# Editing a nanobody against serine acetyltransferase

The target is serine acetyltransferase, or a portion of it: MDIPTSTRIDGNPIVHHPVGLVISDNAHIENNVQLRQNTTIGVRRSGGPAPRLREGADIGANVVILGGVTVGERATIGAGSVVLIDIPPGAIAVGNPARIVRKDQ

The starting nanobody, numbered sequentially like the target, is: DVQLQESGGGLVQAGGSLRLSCAASGSVFDFQMMGWWRQAPGKEREFVARIFSSGTIYLADSVKGRFTISIDSAENTLALQMNRLKPEDTAVYYCFALDVGEYWGQGTQVTVSS

Computed backbone of the complex, before any changes:
Amino acid sequence: MDIPTSTRIDGNPIVHHPVGLVISDNAHIENNVQLRQNTTIGVRRSGGPAPRLREGADIGANVVILGGVTVGERATIGAGSVVLIDIPPGAIAVGNPARIVRKDQ
Amino acid sequence: DVQLQESGGGLVQAGGSLRLSCAASGSVFDFQMMGWWRQAPGKEREFVARIFSSGTIYLADSVKGRFTISIDSAENTLALQMNRLKPEDTAVYYCFALDVGEYWGQGTQVTVSS
Repeated sequence: MDIPTSTRIDGNPIVHHPVGLVISDNAHIENNVQLRQNTTIGVRRSGGPAPRLREGADIGANVVILGGVTVGERATIGAGSVVLIDIPPGAIAVGNPARIVRKDQ
Repeated sequence: DVQLQESGGGLVQAGGSLRLSCAASGSVFDFQMMGWWRQAPGKEREFVARIFSSGTIYLADSVKGRFTISIDSAENTLALQMNRLKPEDTAVYYCFALDVGEYWGQGTQVTVSS
């Protein structure tokens, strides 16, 4: 199954298992962002703002990132998380809804 | 259920080296990210090093050039090679792993004498 992507991409995201990856047109994926299978990066509602994933963010499998949130540089999103808040650079977030479990560099 | 177990801590003179290891029980050693945090007495737990399943590595500025993080897939262990140790490196070192949840080891004491 092909990856449905029509997104602004500043460089080459690194896609590990491209099954079930859905990214909104309006999302902005910076360089070296790691993406995995069964992940949705999109708007909360039609016409709403879309996420921005900063350089080097590492996104686990089965992640949902919705709305005008920013996932900071080199932040880590644990597998199965639902991200509805901004994630600071270097932070680690997990859960549904996602919470910040570590703030680092 | 996953449990992490550190080993390799101990007492060492300044300028010396130690190698910490971390093993996981009850699971395949296939986490999204693993790493090391440390906690000195009276301080907050702080980041030391992490390695992603992609092989990407980040190190805290205070340990760059001195510490090396690696995964031995054959042994299912995470390692931290610590060289040119300083008294300021004295802390309990915790192994950390992340996938759906966060997992912490019990910690291993590293003491660097001057």

All structures here are predicted, and the binding outcomes are computed from their interfaces rather than measured.

## The CDR2 and CDR3 loops

Problem: What happens when the nanobody receives L59D in CDR2, with D99A and E102W in CDR3?

Solution: Predicted binding is greatly reduced. Originally, D99 forms a backbone hydrogen bond with target A79, E102 rests against target V101, and L59 has no consistent partner. The variant has no reliable pose, so the edits cannot be judged separately. All are dropped.

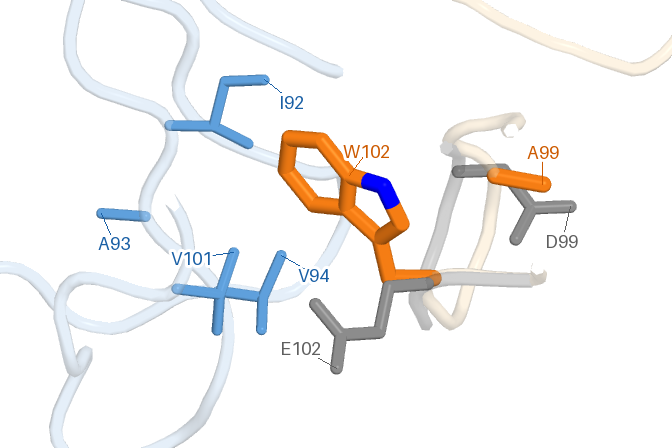
E102W and D99A are overlaid on the earlier pose near target V94 and V101, with old side chains gray, new ones orange and target residues blue. Only one of the repeated predictions is pictured each time, with dashes for its possible hydrogen bonds; the text goes by what most predictions agree on, which may be fewer bonds.

Problem: How does the starting design respond to F52I in CDR2 and E102G in CDR3?

Solution: This variant scores far below it and cannot be placed confidently. The F52 ring lies against target D58 and T76. Isoleucine lacks that flat face, while glycine removes the side chain touching target V101. Either change could matter, and neither is kept.

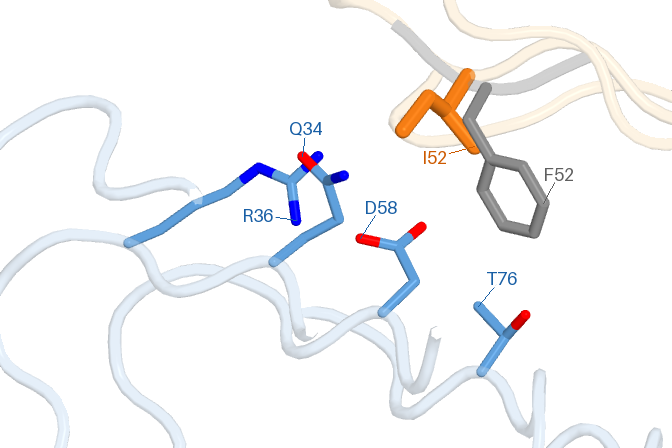
F52I is shown with target Q34, R36, D58 and T76.

Problem: What does F52Y do on its own?

Solution: The variant is predicted to bind much more tightly. Tyrosine preserves the ring's packing against target D58 and T76 and adds a hydrogen bond to T76. A ring carrying a hydroxyl appears well suited to this polar patch. This becomes the best design so far.

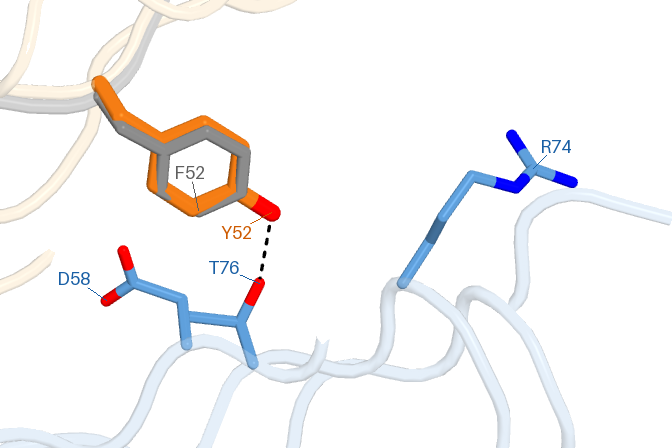
F52Y is shown with target D58, R74 and T76.

Problem: With Y52 in place, what is the effect of R50Q in CDR2?

Solution: Predicted binding is sharply reduced. R50 donates hydrogen bonds to the backbone of target R74 and G90 and forms a salt bridge with target D104. Glutamine, shorter and uncharged, only grazes target I92, and nanobody W37 loses its packing there. Arginine's reach and charge probably both help, and it stays.

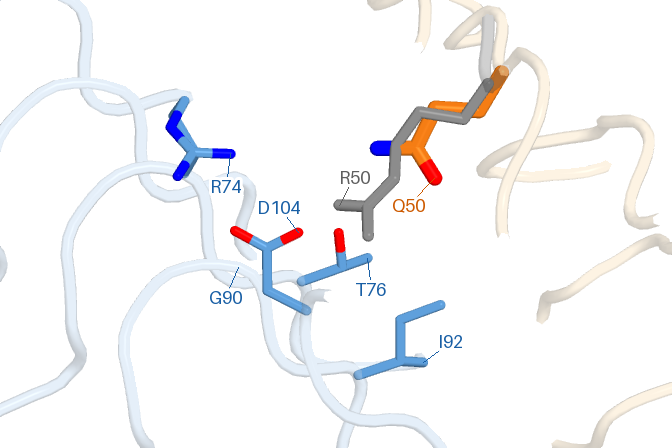
R50Q is shown with target R74, G90, I92 and D104.

Problem: How do S54D in CDR2 and D99Y in CDR3 fare together?

Solution: The pair scores below the best design so far and is discarded. D54 gains a hydrogen bond to target Q34, which serine hardly reaches, but Y99 lacks the backbone bond to target A79. The bonds from nanobody S53 to target R36 and from R50 to target G90 also disappear. These losses seem to outweigh the gain.

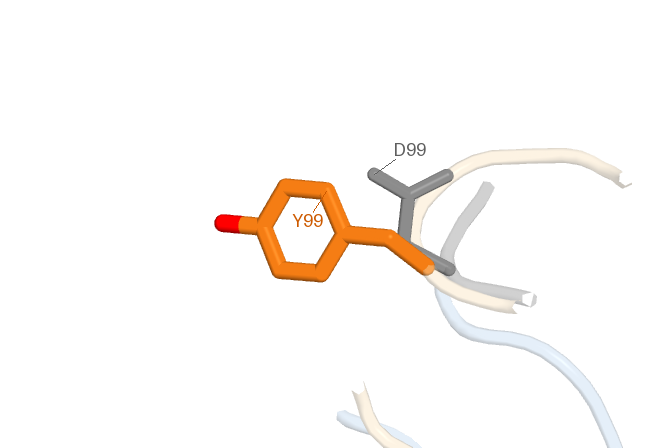
D99Y is shown with no target residue close enough to draw.

Problem: What follows from Y58N in CDR2?

Solution: The variant is predicted to bind more weakly. Nanobody Y58 lies against target R74, whereas asparagine makes only glancing contact. An aromatic ring offers a broad surface for arginine's long side chain, which a small amide probably cannot replace. Y58 is retained.

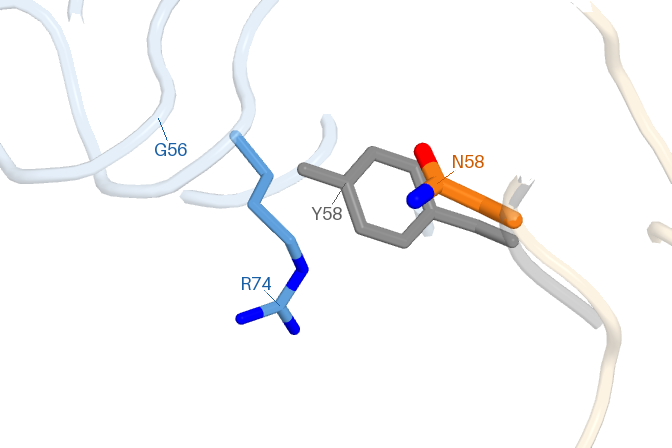
Y58N is shown with target G56 and R74.

## The surface around target I92

Problem: What does F96A in CDR3 do to the best design so far?

Solution: The edit is predicted to impair binding. F96 packs against I92, on a target strand, and alanine is too short to maintain contact. Nanobody M33 also loses I92, and R50 its bond to target G90. A new salt bridge from E102 to target R102 apparently cannot compensate for the thinner hydrophobic cluster. F96 stays.

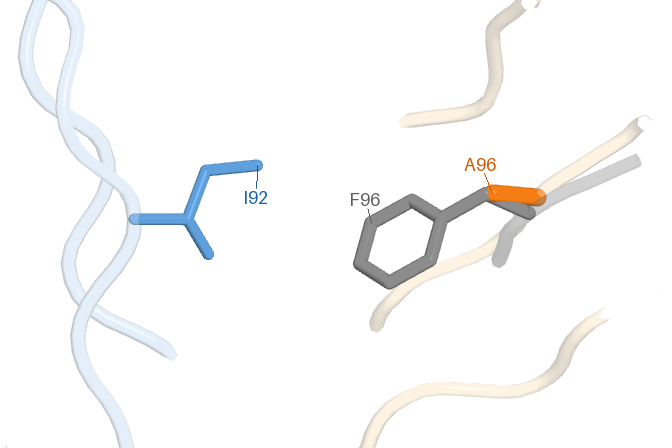
F96A is shown with target I92.

Problem: How does M33I in CDR1 compare?

Solution: Predicted binding is reduced. Isoleucine still touches target I92 and adds target T76, but nanobody L98 loses T76, and R50 no longer bonds to target G90. A branched side chain may disturb neighbors that flexible methionine accommodates. M33 is kept.

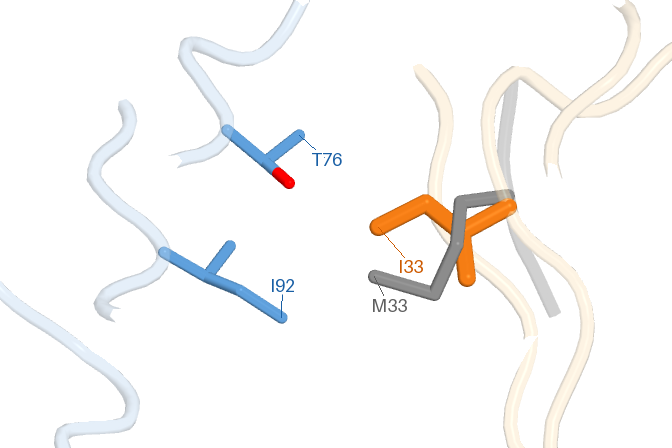
M33I is shown with target T76 and I92.

Problem: What is the result of L98R in CDR3?

Solution: The variant scores far below the best design so far. Leucine sits among target T76, G78, I92 and V94, a largely nonpolar site. With arginine, no dependable pose emerges, plausibly because a long, charged side chain is costly to bury there. Leucine stays.

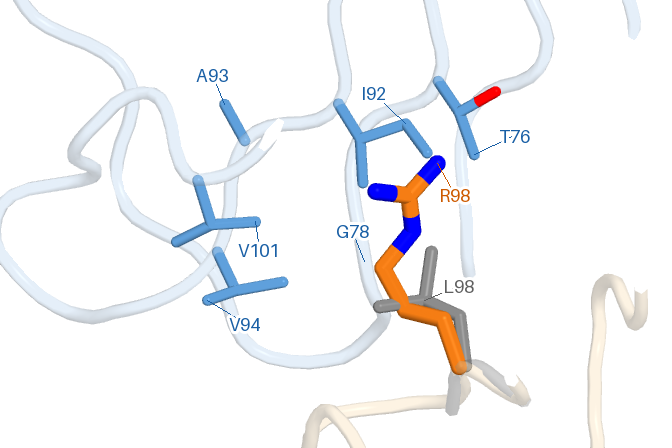
L98R is overlaid on the earlier pose with target T76, G78, I92 and V94.

Problem: What happens with M33H in CDR1?

Solution: The variant is predicted to bind far more weakly and is set aside. Methionine's contact with target I92 gives way to an uncertain pose. Histidine is more rigid and polar, and taken with M33I, this suggests that the site prefers a flexible, unbranched hydrophobic chain.

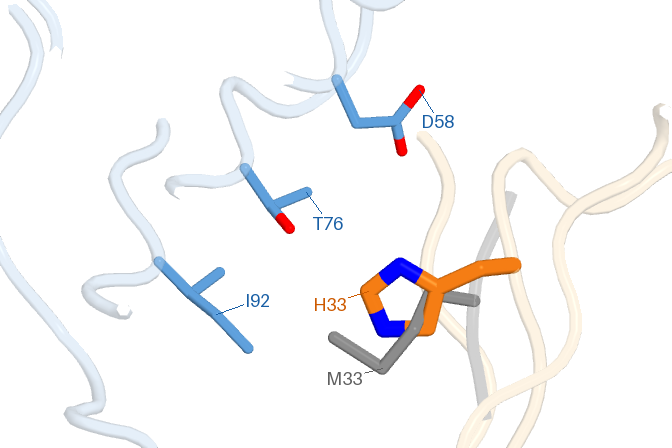
M33H is shown with target D58, T76 and I92.

## The loops facing target D58, T76 and A79

Problem: How does the combination of R50K, Y52F and F96N fare?

Solution: Predicted binding is greatly reduced, and the pose is unreliable. Lysine keeps R50's charge but has fewer hydrogen-bond donors for the target backbone. Phenylalanine lacks the hydroxyl for target T76, and asparagine replaces the ring beside target I92. All three may contribute, and none is adopted.

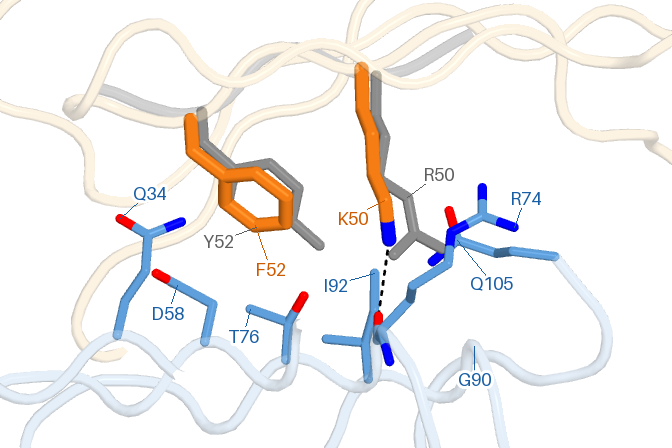
R50K and Y52F are shown with target D58, R74, T76 and G90.

Problem: What comes of Q32F in CDR1, together with Y52Q and E102V?

Solution: This variant scores far below the best design so far, with no trustworthy pose. Q32 hydrogen bonds to target D58 and the backbone of target I77 and A79, which a phenyl ring cannot do. The side chains facing target T76 and V101 change too, so Q32F is only one possible cause. All three are dropped.

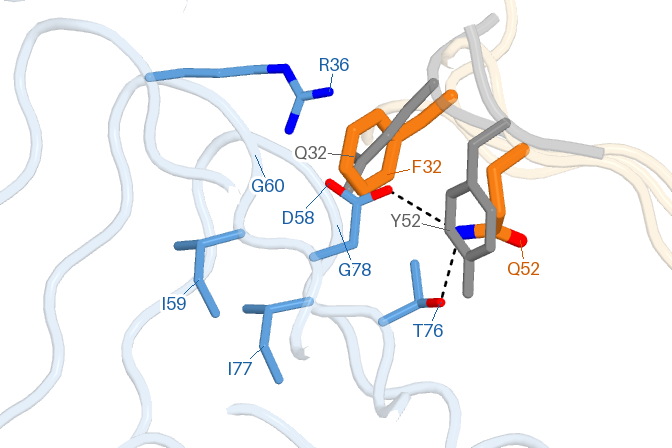
Q32F and Y52Q are shown with target D58, T76, I77 and G78.

Problem: What do F96N and D99H do together in CDR3?

Solution: They are predicted to impair binding severely and are not kept. Neither new residue holds a contact, so the packing on target I92 and the backbone bond to target A79 are gone. Nanobody M33 and W37 lose I92 as well. New interactions, including a salt bridge from E102 to target R102, seem insufficient to offset this.

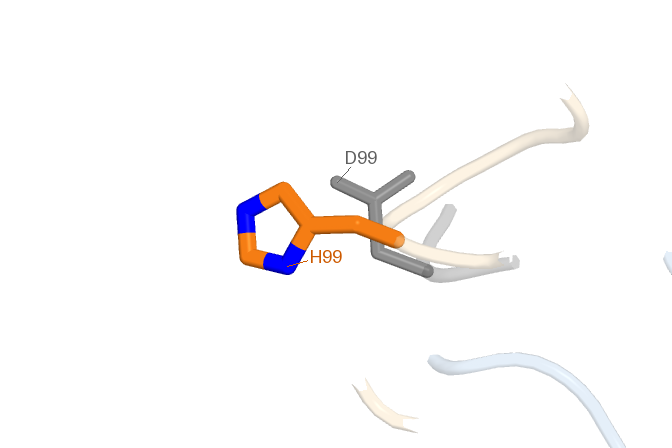
D99H is shown with no target residue near enough to draw.

Problem: What is the effect of Y52E alone?

Solution: The variant is predicted to bind more weakly. Glutamate gains a hydrogen bond to target Q34 but gives up tyrosine's packing and bonding with target T76. It also places a negative charge beside target D58, while nanobody Q32 trades its side-chain bond to D58 for a backbone one. Repulsion is a likely contributor, and Y52 remains.

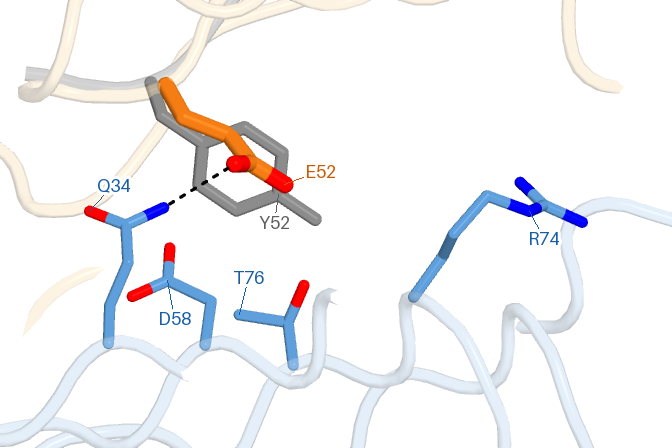
Y52E is shown with target Q34, D58, R74 and T76.

Problem: How does a variant with Y58V, L98R and E102L compare?

Solution: It scores far below the best design so far and is discarded. The original residues pack against target R74, the patch around target I92, and target V101, respectively. The variant yields no credible pose. L98R alone has the same effect, so little can be learned about the other edits.

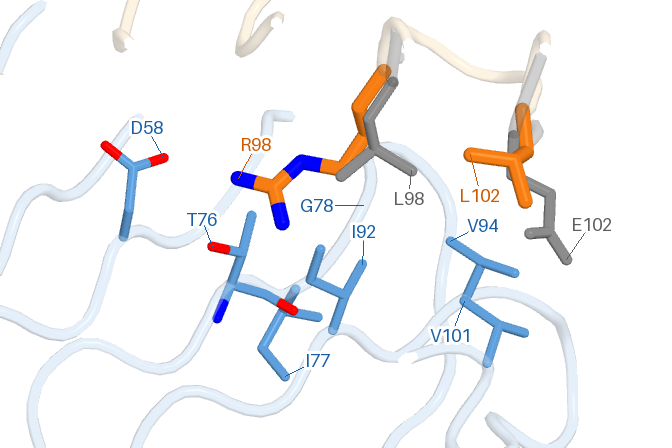
L98R and E102L are overlaid on the earlier pose with target T76, I92, V94 and V101.

Problem: What happens when Y52Q is paired with V100T in CDR3?

Solution: Predicted binding is improved. Q52 gives up ring packing but hydrogen bonds to both target D58 and T76, without glutamate's charge. T100 packs against target A79, which valine only brushes. Nanobody Q32 gains contacts with the same loops, although R50 loses target G90 and nears the like-charged target R74. Neither edit can be credited alone, and both enter the best design so far.

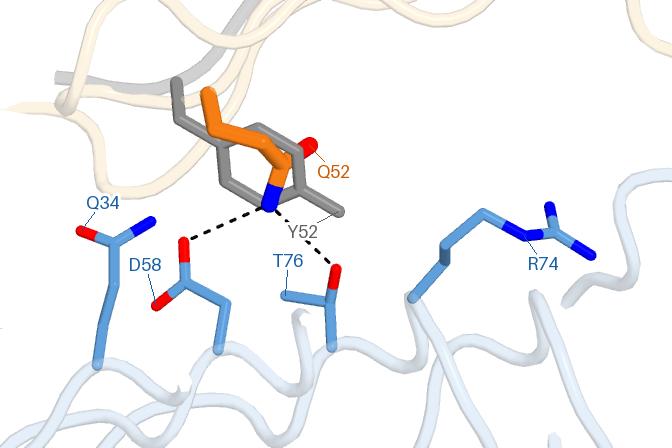
Y52Q is shown with target Q34, D58, R74 and T76.

Problem: With Q52 and T100 in place, what do S53G, Y58S and D99V do?

Solution: The variant is predicted to bind much more weakly, and its placement is uncertain. Glycine removes the hydroxyl that bonds to target R36, and serine removes the ring against target R74. Branched valine might also disturb the backbone bond to target A79. Their separate effects are unknown, and none is carried forward.

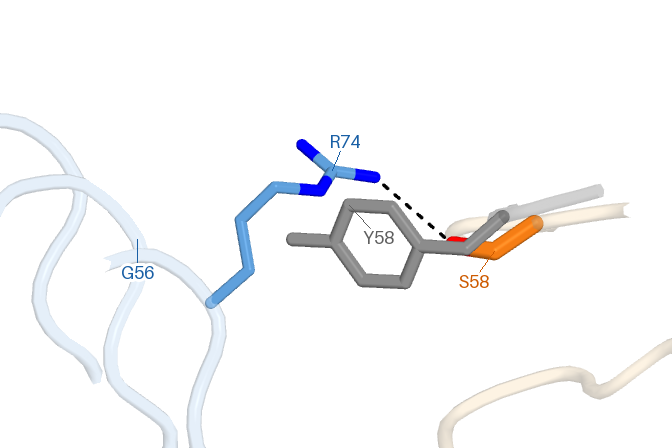
Y58S is shown with target G56 and R74.

Problem: How do Q52Y, F96Y and D99F perform together?

Solution: The variant scores above the best design so far and replaces it. Y52 again packs against target D58 and T76 and bonds to T76. Y96 packs on target I92, which F96 only skims in the preceding design. F99 keeps the backbone bond to target A79 and adds packing there. In the framework, F47 gains target Q105, while R45 no longer sits near the like-charged target R102. Broader packing may explain the gain, but no edit is isolated.

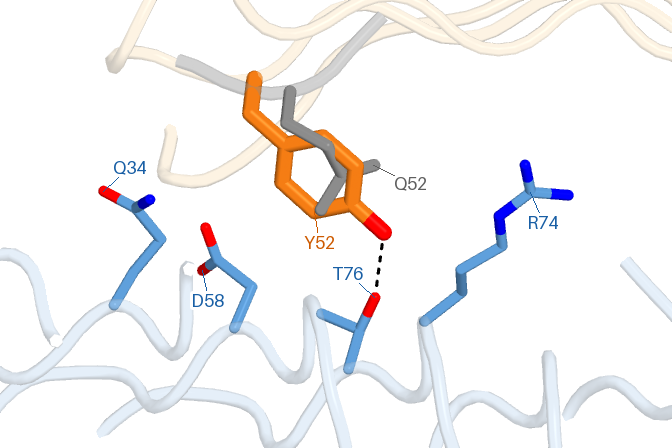
Q52Y is shown with target Q34, D58, R74 and T76.

Problem: What does L98Q do to this design?

Solution: Predicted binding is greatly reduced. Leucine packs against target T76 and I92, whereas glutamine packs only against target G78, and nanobody T100 loses target A79. As with arginine, a polar side chain appears poorly suited to this site. L98 is retained.

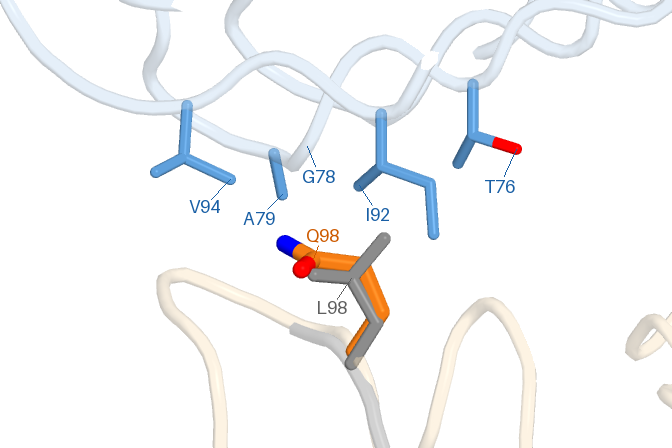
L98Q is shown with target T76, G78, A79 and I92.

## What the target asks of a binder

The best design overall carries F52Y, F96Y, D99F and V100T. It has a confidently modelled interface and is predicted to bind much more tightly than the starting nanobody.

Its sequence is: DVQLQESGGGLVQAGGSLRLSCAASGSVFDFQMMGWWRQAPGKEREFVARIYSSGTIYLADSVKGRFTISIDSAENTLALQMNRLKPEDTAVYYCYALFTGEYWGQGTQVTVSS

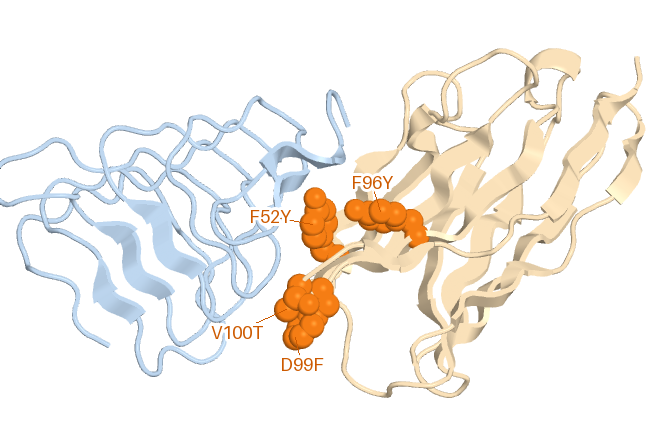
The final complex shows the target in pale blue and the nanobody in pale orange, with side chains that differ from the start as orange spheres.

The predictions favor a hydrophobic cluster around target I92, made of flexible methionine at nanobody position 33, leucine at 98 and an aromatic ring at 96, supported by framework W37.

Along the target's loops, they favor packing combined with hydrogen bonds. Tyrosine at nanobody position 52 supplies both at target T76, and glutamine is workable there alongside T100. Arginine suits position 50, reaching the backbone of target R74, while nanobody Y58 packs against that residue. F99 and T100 cover target A79, with F99 preserving the backbone bond, although neither is tested alone. Nanobody Q32, S53 and E102 contact target D58, R36 and V101, respectively, but their individual importance is less certain because they are only edited in combinations.

The predictions argue against polar or charged residues at nanobody position 98, branching or histidine at 33, smaller side chains at 50, 58 or 96, and a negative charge at 52 beside target D58.